Designing a nanobody for the acidic strands of a CARDB domain

A surface made mostly of beta strands poses an awkward chemical problem when small hydrophobic side chains lie among acidic and polar ones. A binder gains by covering the hydrophobic patches, but pays for stripping water from their neighbors unless it supplies new hydrogen bonds. The target here, a CARDB domain-containing protein from Haloprofundus, presents just such a surface.

Target sequence: MGSVVLENSDSSTHELSVVVKRYGEVIHEENHVLEAGSSEQVPLREPGSYSVTVALDGETVAKRESLTRTDKCREWRLSFGVSSDGELKKSRGVACLQ

Starting nanobody: QVQLVESGGGLVQAGGSLRLSCAASGRTFSRLVIGWFRQAPGKERESVAAIGLSGSITHYADSVKGRFTISRDNSKNTVYLQMNSLKPEDTAVYYCAANRIFFLNLEEYWSYWGQGTQVTVSS

The predicted pose of the binder on its target:
Amino acid sequence: MGSVVLENSDSSTHELSVVVKRYGEVIHEENHVLEAGSSEQVPLREPGSYSVTVALDGETVAKRESLTRTDKCREWRLSFGVSSDGELKKSRGVACLQ
Amino acid sequence: QVQLVESGGGLVQAGGSLRLSCAASGRTFSRLVIGWFRQAPGKERESVAAIGLSGSITHYADSVKGRFTISRDNSKNTVYLQMNSLKPEDTAVYYCAANRIFFLNLEEYWSYWGQGTQVTVSS
Repeated sequence: MGSVVLENSDSSTHELSVVVKRYGEVIHEENHVLEAGSSEQVPLREPGSYSVTVALDGETVAKRESLTRTDKCREWRLSFGVSSDGELKKSRGVACLQ
Repeated sequence: QVQLVESGGGLVQAGGSLRLSCAASGRTFSRLVIGWFRQAPGKERESVAAIGLSGSITHYADSVKGRFTISRDNSKNTVYLQMNSLKPEDTAVYYCAANRIFFLNLEEYWSYWGQGTQVTVSS
């Protein structure tokens, strides 16, 4: 199944504000409190067109990713992590059946 | 539903201190970002400070940094604003507000508002 992965590699507690839309409709809108070294996931259970917006600690600059989840692509992730320097980074991991 | 009630306002001399309280009713307090705003006569409402869910993340307007401290006690459903070194320019009605998510610059995202408490700083 797909997921949005939230990680904190910093030594301080951080809050990630996460908005997930599916086909333009909000399906998740939460602040996530991440202690040092912790992680959380938000599942993306259905196929579809997703957009994910994440902001760090109430900052006005957000990171965004969009993608379309299909039945052929399993174990894909959108990762948003706080680095040890306290900066928000993003990455994508996608695994599709051959 | 959430109700927010401010207290602790009053008249104080310049250089003095006040502590404002924002008490919230309801079970959702621990999931809410709490902010303080103020509005002086004839001016637009402005953000003063905000605090995240855990109390670890705080934001302050430049005009109050070093003088004001926001804190929260989730066991009492209360947020405090300690205001030190008060100036006549701090005279305003102070409001607490709550939101589910940290979008500090977007006033329309603040879902719940208190009625306000007057702070008057005499010179």

All structures and binding outcomes here are model predictions, so experiments might tell a different story. Residues are numbered sequentially along each chain, without an antibody numbering scheme. Substitutions are always in the nanobody, and each variant is compared with the parent sequence, meaning the best design so far.

Q: What happens when L53Q in CDR2 is combined with I101V in CDR3?

A: The variant ranks better and becomes the parent sequence. L53 lies against target E15, N31 and V33. Glutamine keeps the V33 contact and a backbone hydrogen bond to E15, and adds a hydrogen bond to N31, a natural partner for an amide. V101 retains isoleucine's packing against target S17 and E29 and also meets E30.

Nearby, binder R100 trades its salt bridge with target E30 for a backbone-to-backbone hydrogen bond with N31, while binder F102 loses its backbone bond to that residue. Neither substitution can be credited alone.

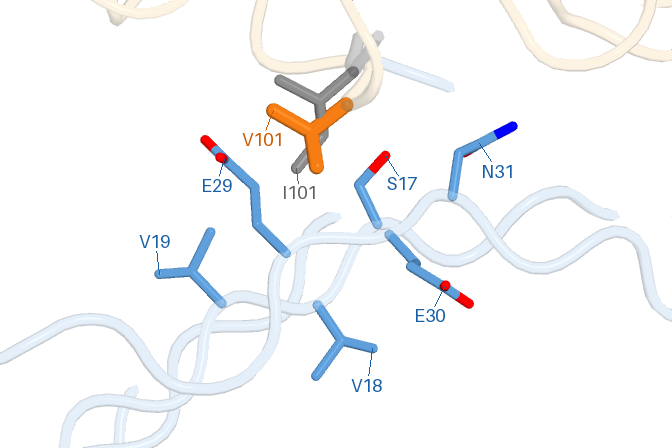
I101V beside target S17, E29 and E30, with the old side chain gray, the new one orange and target residues blue. The close-ups each come from a single predicted structure, whose polar contacts are dashed; the description keeps to bonds found in a majority of the models.

Q: How does S54L in CDR2 fare?

A: It is expected to be a weaker binder and is dropped. Serine hydrogen-bonds to target E15 through both backbone and side chain. Leucine keeps the backbone bond and reaches target V33, but here that packing apparently fails to repay the loss of a hydroxyl beside a carboxylate.

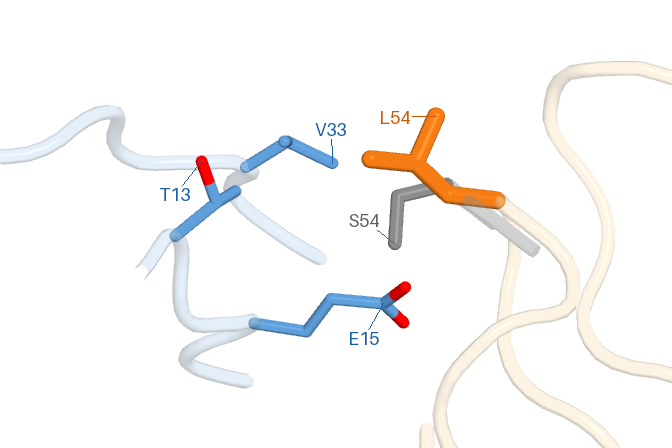
S54L with target T13, E15 and V33.

Q: What about F102S and Y109A, both in CDR3?

A: The pair ranks far worse. In the parent sequence, F102 rests on target D57 and G58 and makes a backbone hydrogen bond to S17, while Y109 only grazes target E29. The variant cannot be placed reliably on the target, so lost aromatic packing is only a plausible cause.

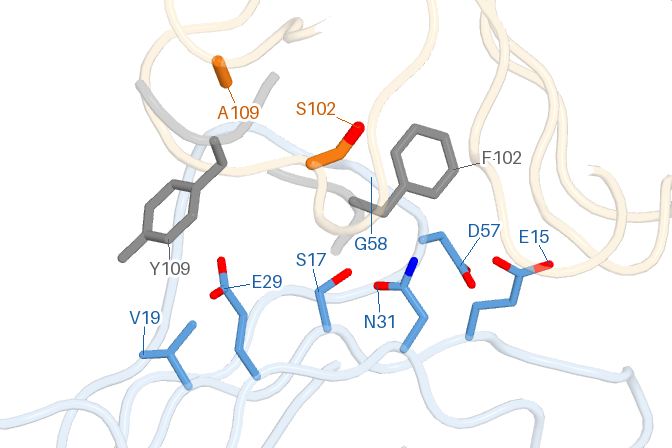
F102S and Y109A with target S17, E29, D57 and G58.

Q: What does I57L do in CDR2?

A: The modelled interface deteriorates sharply, leaving no dependable binding geometry. Binder I57 sits against target E15 and D57. Leucine has the same size but branches farther from the backbone, which suggests that shape matters here.

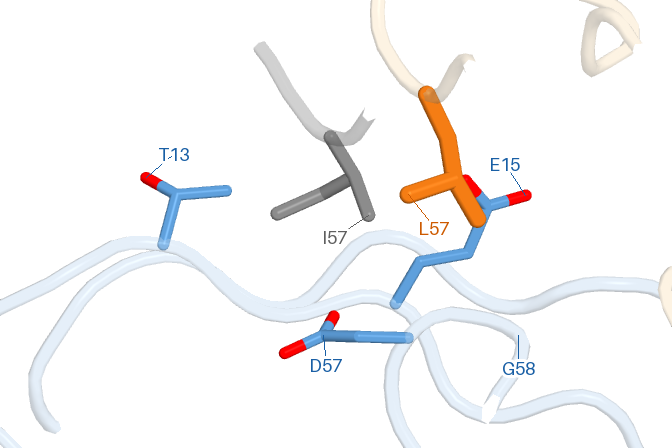
I57L near target E15, D57 and G58.

Q: What if S54L comes with its neighbor G55A?

A: The ranking is about level, and the parent sequence stays. L54 again gives up the side-chain bond to target E15, but now packs against T13, E15 and V33. Binder G55 brushes E15, whereas alanine has no lasting contact. Binder V101 and F103 gain packing on target V19 and T53, respectively, which may help offset the missing bond.

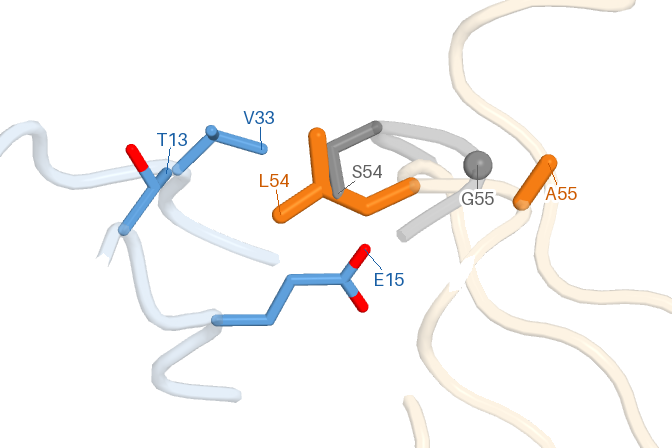
S54L and G55A beside target T13, E15 and V33.

Q: How do Q53K in CDR2 and N105G in CDR3 perform together?

A: A much weaker binder is predicted, with no trustworthy pose. Lysine might seem suited to an acidic surface, but it replaces the amide that bonds to target N31. Glycine meanwhile removes the side chain lying on target T60. Either could be responsible.

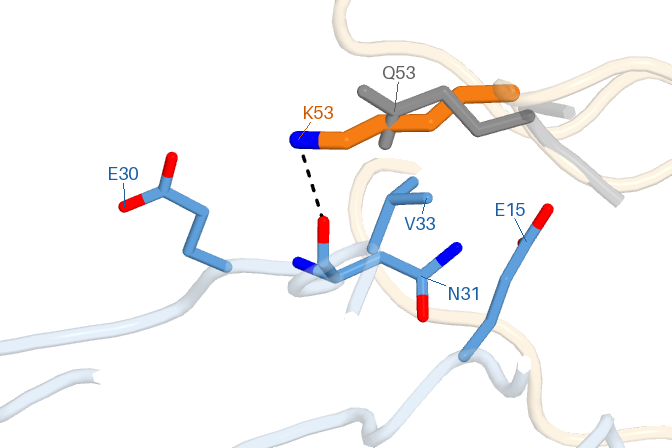
Q53K with target E15, N31 and V33.

Q: What follows from S54F in CDR2 plus F103L in CDR3?

A: This variant ranks far worse, and its placement is uncertain. It loses the hydroxyl that bonds to target E15 along with the ring that covers target S17, V19 and A55. Leucine may cover those small side chains less well, though the pair does not isolate that effect.

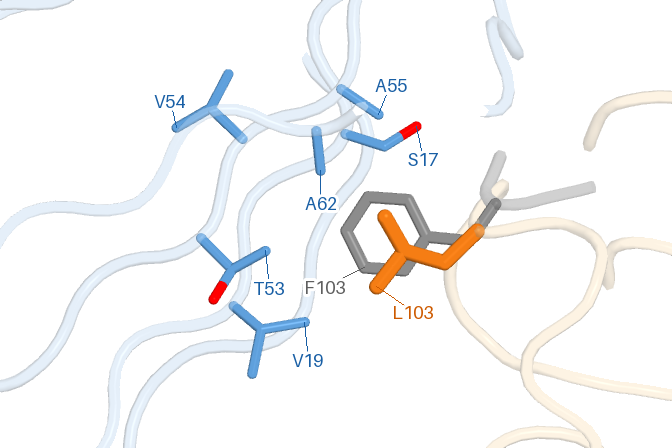
F103L among target S17, V19, T53 and A55.

Q: And S54L paired with N105L?

A: Predicted binding is much weaker, and no reliable complex emerges. Leucines replace polar residues at target E15 and T60. Since S54L alone costs less, N105L probably adds to the damage, at least in this combination.

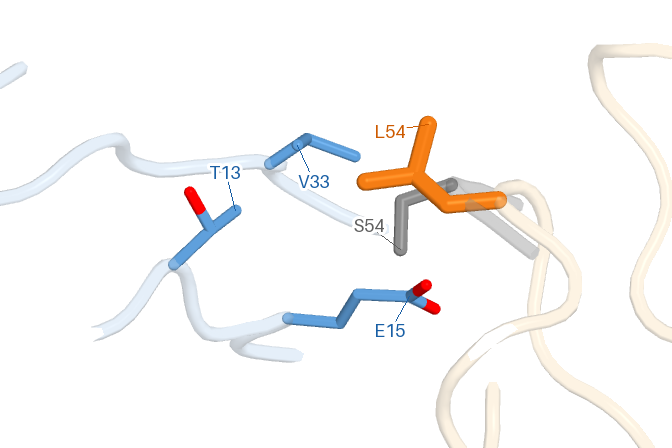
S54L near target T13, E15 and V33.

Q: What is the effect of R100V and L104F in CDR3?

A: The modelled interface is about as good as before, and the pair is not kept. V100 preserves the backbone bond to target N31 and packs against E29, so arginine's charge appears dispensable. F104 forms a backbone-to-backbone bond with target G58, which leucine hardly touches, and binder L106 gains contact with target T60. The extra contacts bring no clear advantage.

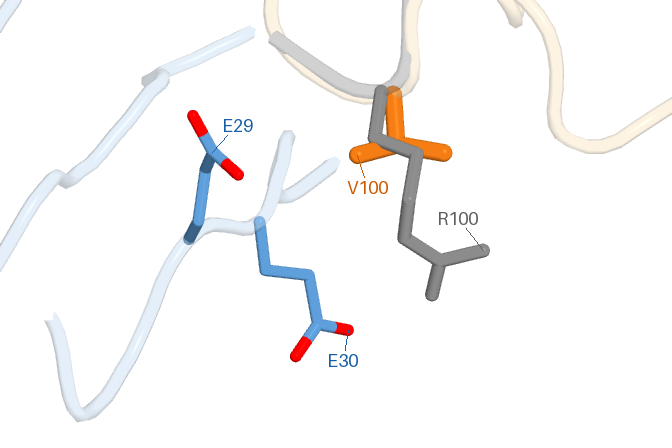
R100V beside target E29 and E30.

Q: Where does G52R in CDR2 rank?

A: It ranks far worse. Glycine only skims target E15, and although arginine could in principle pair with that acid, the variant has no convincing pose. The contacts do not reveal why.

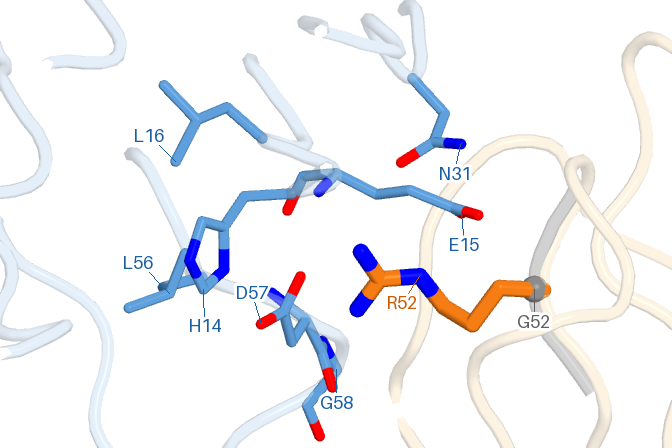
G52R laid onto the parent sequence's pose, with target E15, N31, D57 and G58.

Q: What comes of N105Y with Y109T in CDR3?

A: Expected binding is essentially unchanged, so the parent sequence remains. Tyrosine at 105 lies on target T60 as asparagine does, and threonine at 109 gives up only a faint contact with target E29. Both positions seem to allow some variety in this background.

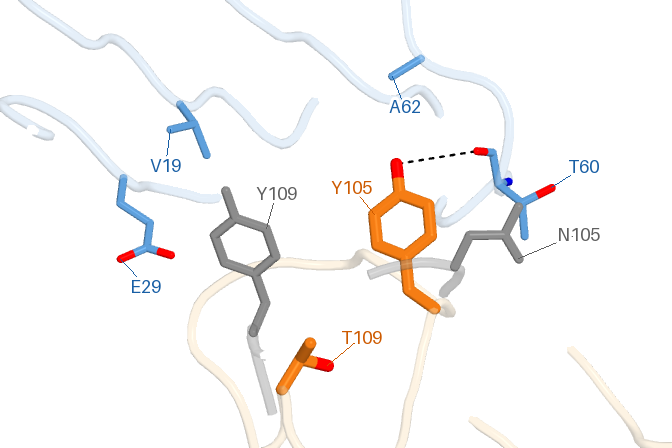
N105Y and Y109T with target V19, E29 and T60.

Q: How does the design respond to S54N and F103R?

A: The modelled interface deteriorates greatly, with no well-defined pose. Asparagine alters the reach of the hydrogen-bonding group at target E15, and arginine brings a charge to the position covering target V19 and A55. That patch is nonpolar despite the acids around it, a possible mismatch that this pair cannot confirm.

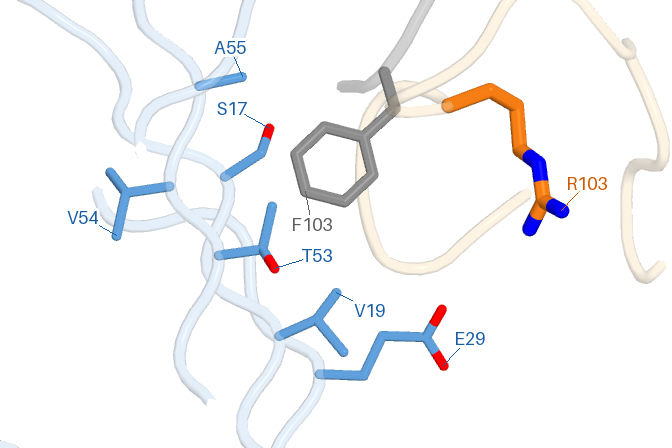
F103R with target S17, V19, E29 and A55.

Q: What does L104G do in CDR3?

A: It ranks about the same and is not adopted. Leucine's glancing contact with target G58 becomes a backbone-to-backbone hydrogen bond, while binder N105 loses its packing on target T60. The gain and loss may roughly cancel.

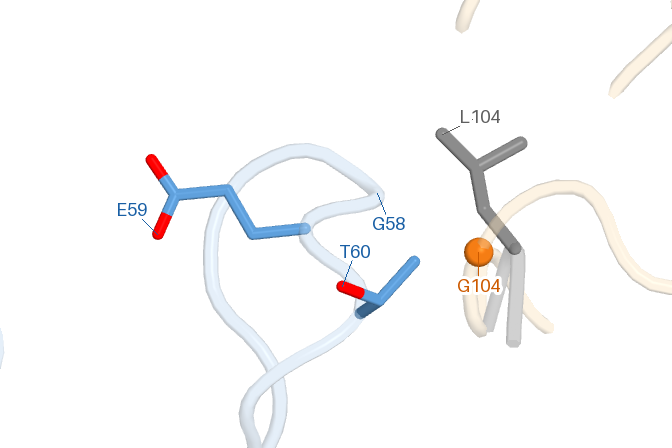
L104G beside target G58, E59 and T60.

Q: What about G52A in CDR2?

A: The variant is expected to be a much weaker binder and cannot be positioned with confidence. Glycine's marginal contact with target E15 does not explain so large an effect from a methyl group. The loop may favor a backbone conformation that glycine adopts most easily.

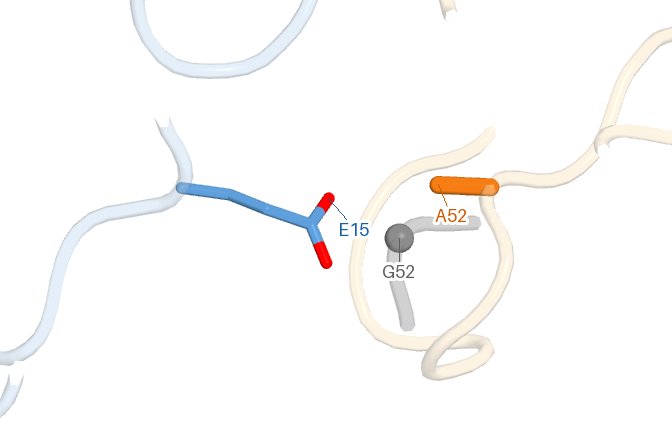
G52A next to target E15.

Q: How does G52P fare alongside L104S?

A: It ranks far worse, without a credible bound arrangement. The original residues scarcely touch target E15 and G58, respectively. Proline's restricted backbone could distort CDR2, though a contribution from serine cannot be excluded.

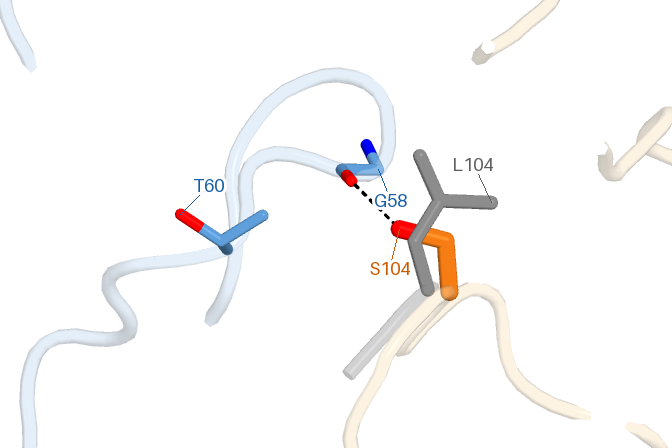
L104S near target G58 and T60.

Q: What happens with G52F in CDR2 and F102V in CDR3?

A: The modelled interface deteriorates. F52 reaches beyond glycine's light touch on target E15 to pack against E15, D57 and G58, taking over the patch that F102 covers in the parent sequence. V102 only brushes target S17, and binder R100 loses its backbone bond to target N31. Position 52 can evidently hold a large group in this setting, but relocating the ring seems a poor trade.

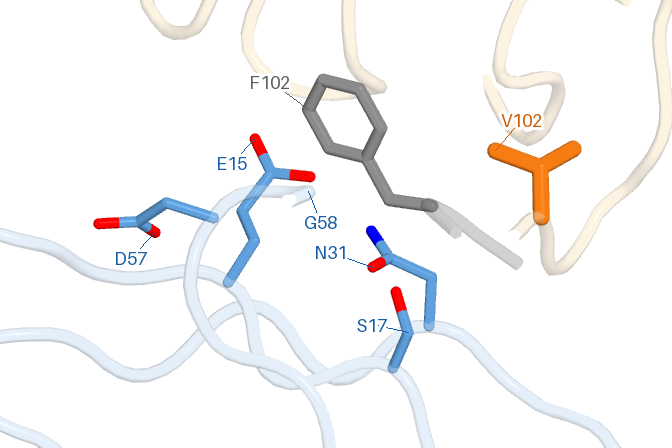
F102V with target S17, N31, D57 and G58.

Q: What is the effect of N99A in CDR3?

A: It ranks far better and becomes the parent sequence. Neither asparagine nor alanine has a persistent target contact here, so direct contacts do not explain the gain. One possibility is that a small nonpolar residue helps CDR3 settle into its binding shape.

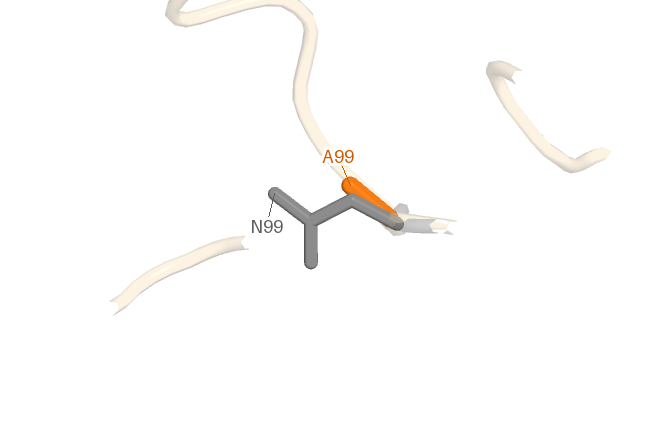
N99A, with no target residue close enough to be drawn.

Q: What does L104G do with A99 in place?

A: This time it ranks far worse. Glycine again replaces a faint contact with a backbone bond to target G58, but binder Y109 loses the packing on target E29 that it has in the new parent sequence. Added flexibility may cost more in this version of the loop. A substitution that is neutral in one background need not be neutral in another.

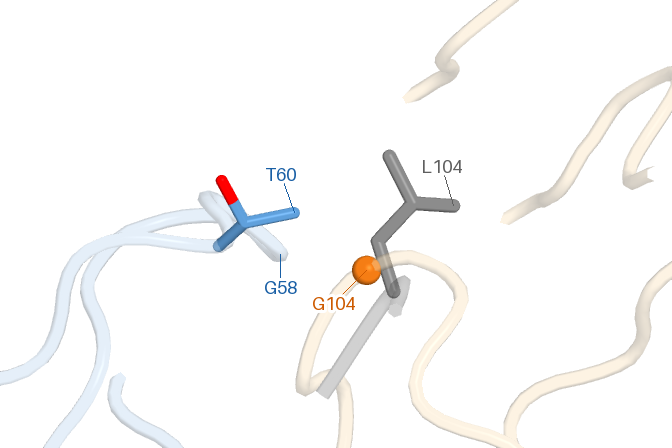
L104G with target G58 and T60.

Q: How does W110F in CDR3 compare?

A: A weaker binder is predicted, and tryptophan stays. Neither ring contacts the target consistently, and binder Q53 even gains packing on target N31, so the contacts leave the result unexplained. Tryptophan may support the loop from within the nanobody.

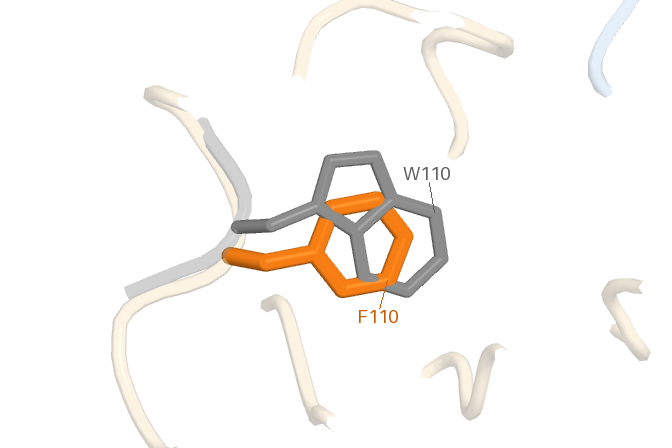
W110F, with no target residue near enough to be shown.

The best design overall carries L53Q, N99A and I101V. It ranks far better than the start, although its predicted interface is only moderately confident.

Final sequence: QVQLVESGGGLVQAGGSLRLSCAASGRTFSRLVIGWFRQAPGKERESVAAIGQSGSITHYADSVKGRFTISRDNSKNTVYLQMNSLKPEDTAVYYCAAARVFFLNLEEYWSYWGQGTQVTVSS

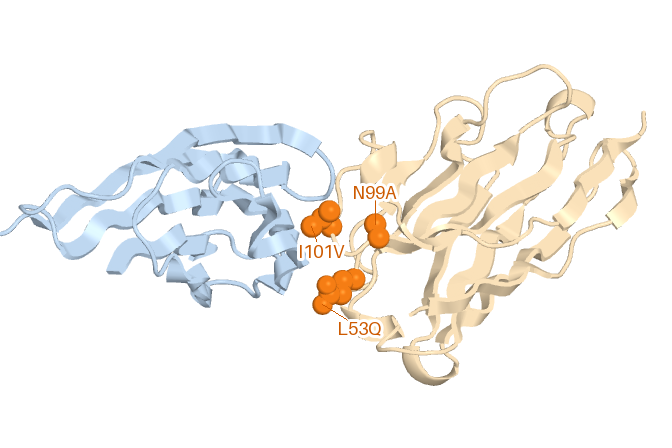
The final complex, with the target pale blue, the binder pale orange and side chains that differ from the start as orange spheres.

For this target, the predictions favor a CDR2 that offers hydrogen bonds to the polar groups. Binder Q53 bonds to target E15 and N31 while resting on V33, binder S54 gives its hydroxyl to target E15, and binder H59 bonds to target E59 and the backbone of D57. Glycine is preferred at binder position 52, and isoleucine over leucine at 57.

In CDR3, they favor hydrophobic packing alongside backbone hydrogen bonds. Binder V101 covers target S17, V19, E29 and E30. The F102 ring lies on target D57 and G58, the F103 ring on target S17, V19, T53 and A55, and Y109 on target V19 and E29. Binder position 100 bonds to target N31 through its backbone, whether it holds arginine or valine. Away from direct contact, alanine is favored at 99 and tryptophan at 110.

The predictions argue against glycine at 104 once A99 is present, and against replacing either interface phenylalanine, though those are changed only in paired substitutions. They also give no support to adding positive charge simply because the target is acidic, since every variant that introduces lysine or arginine ranks far worse.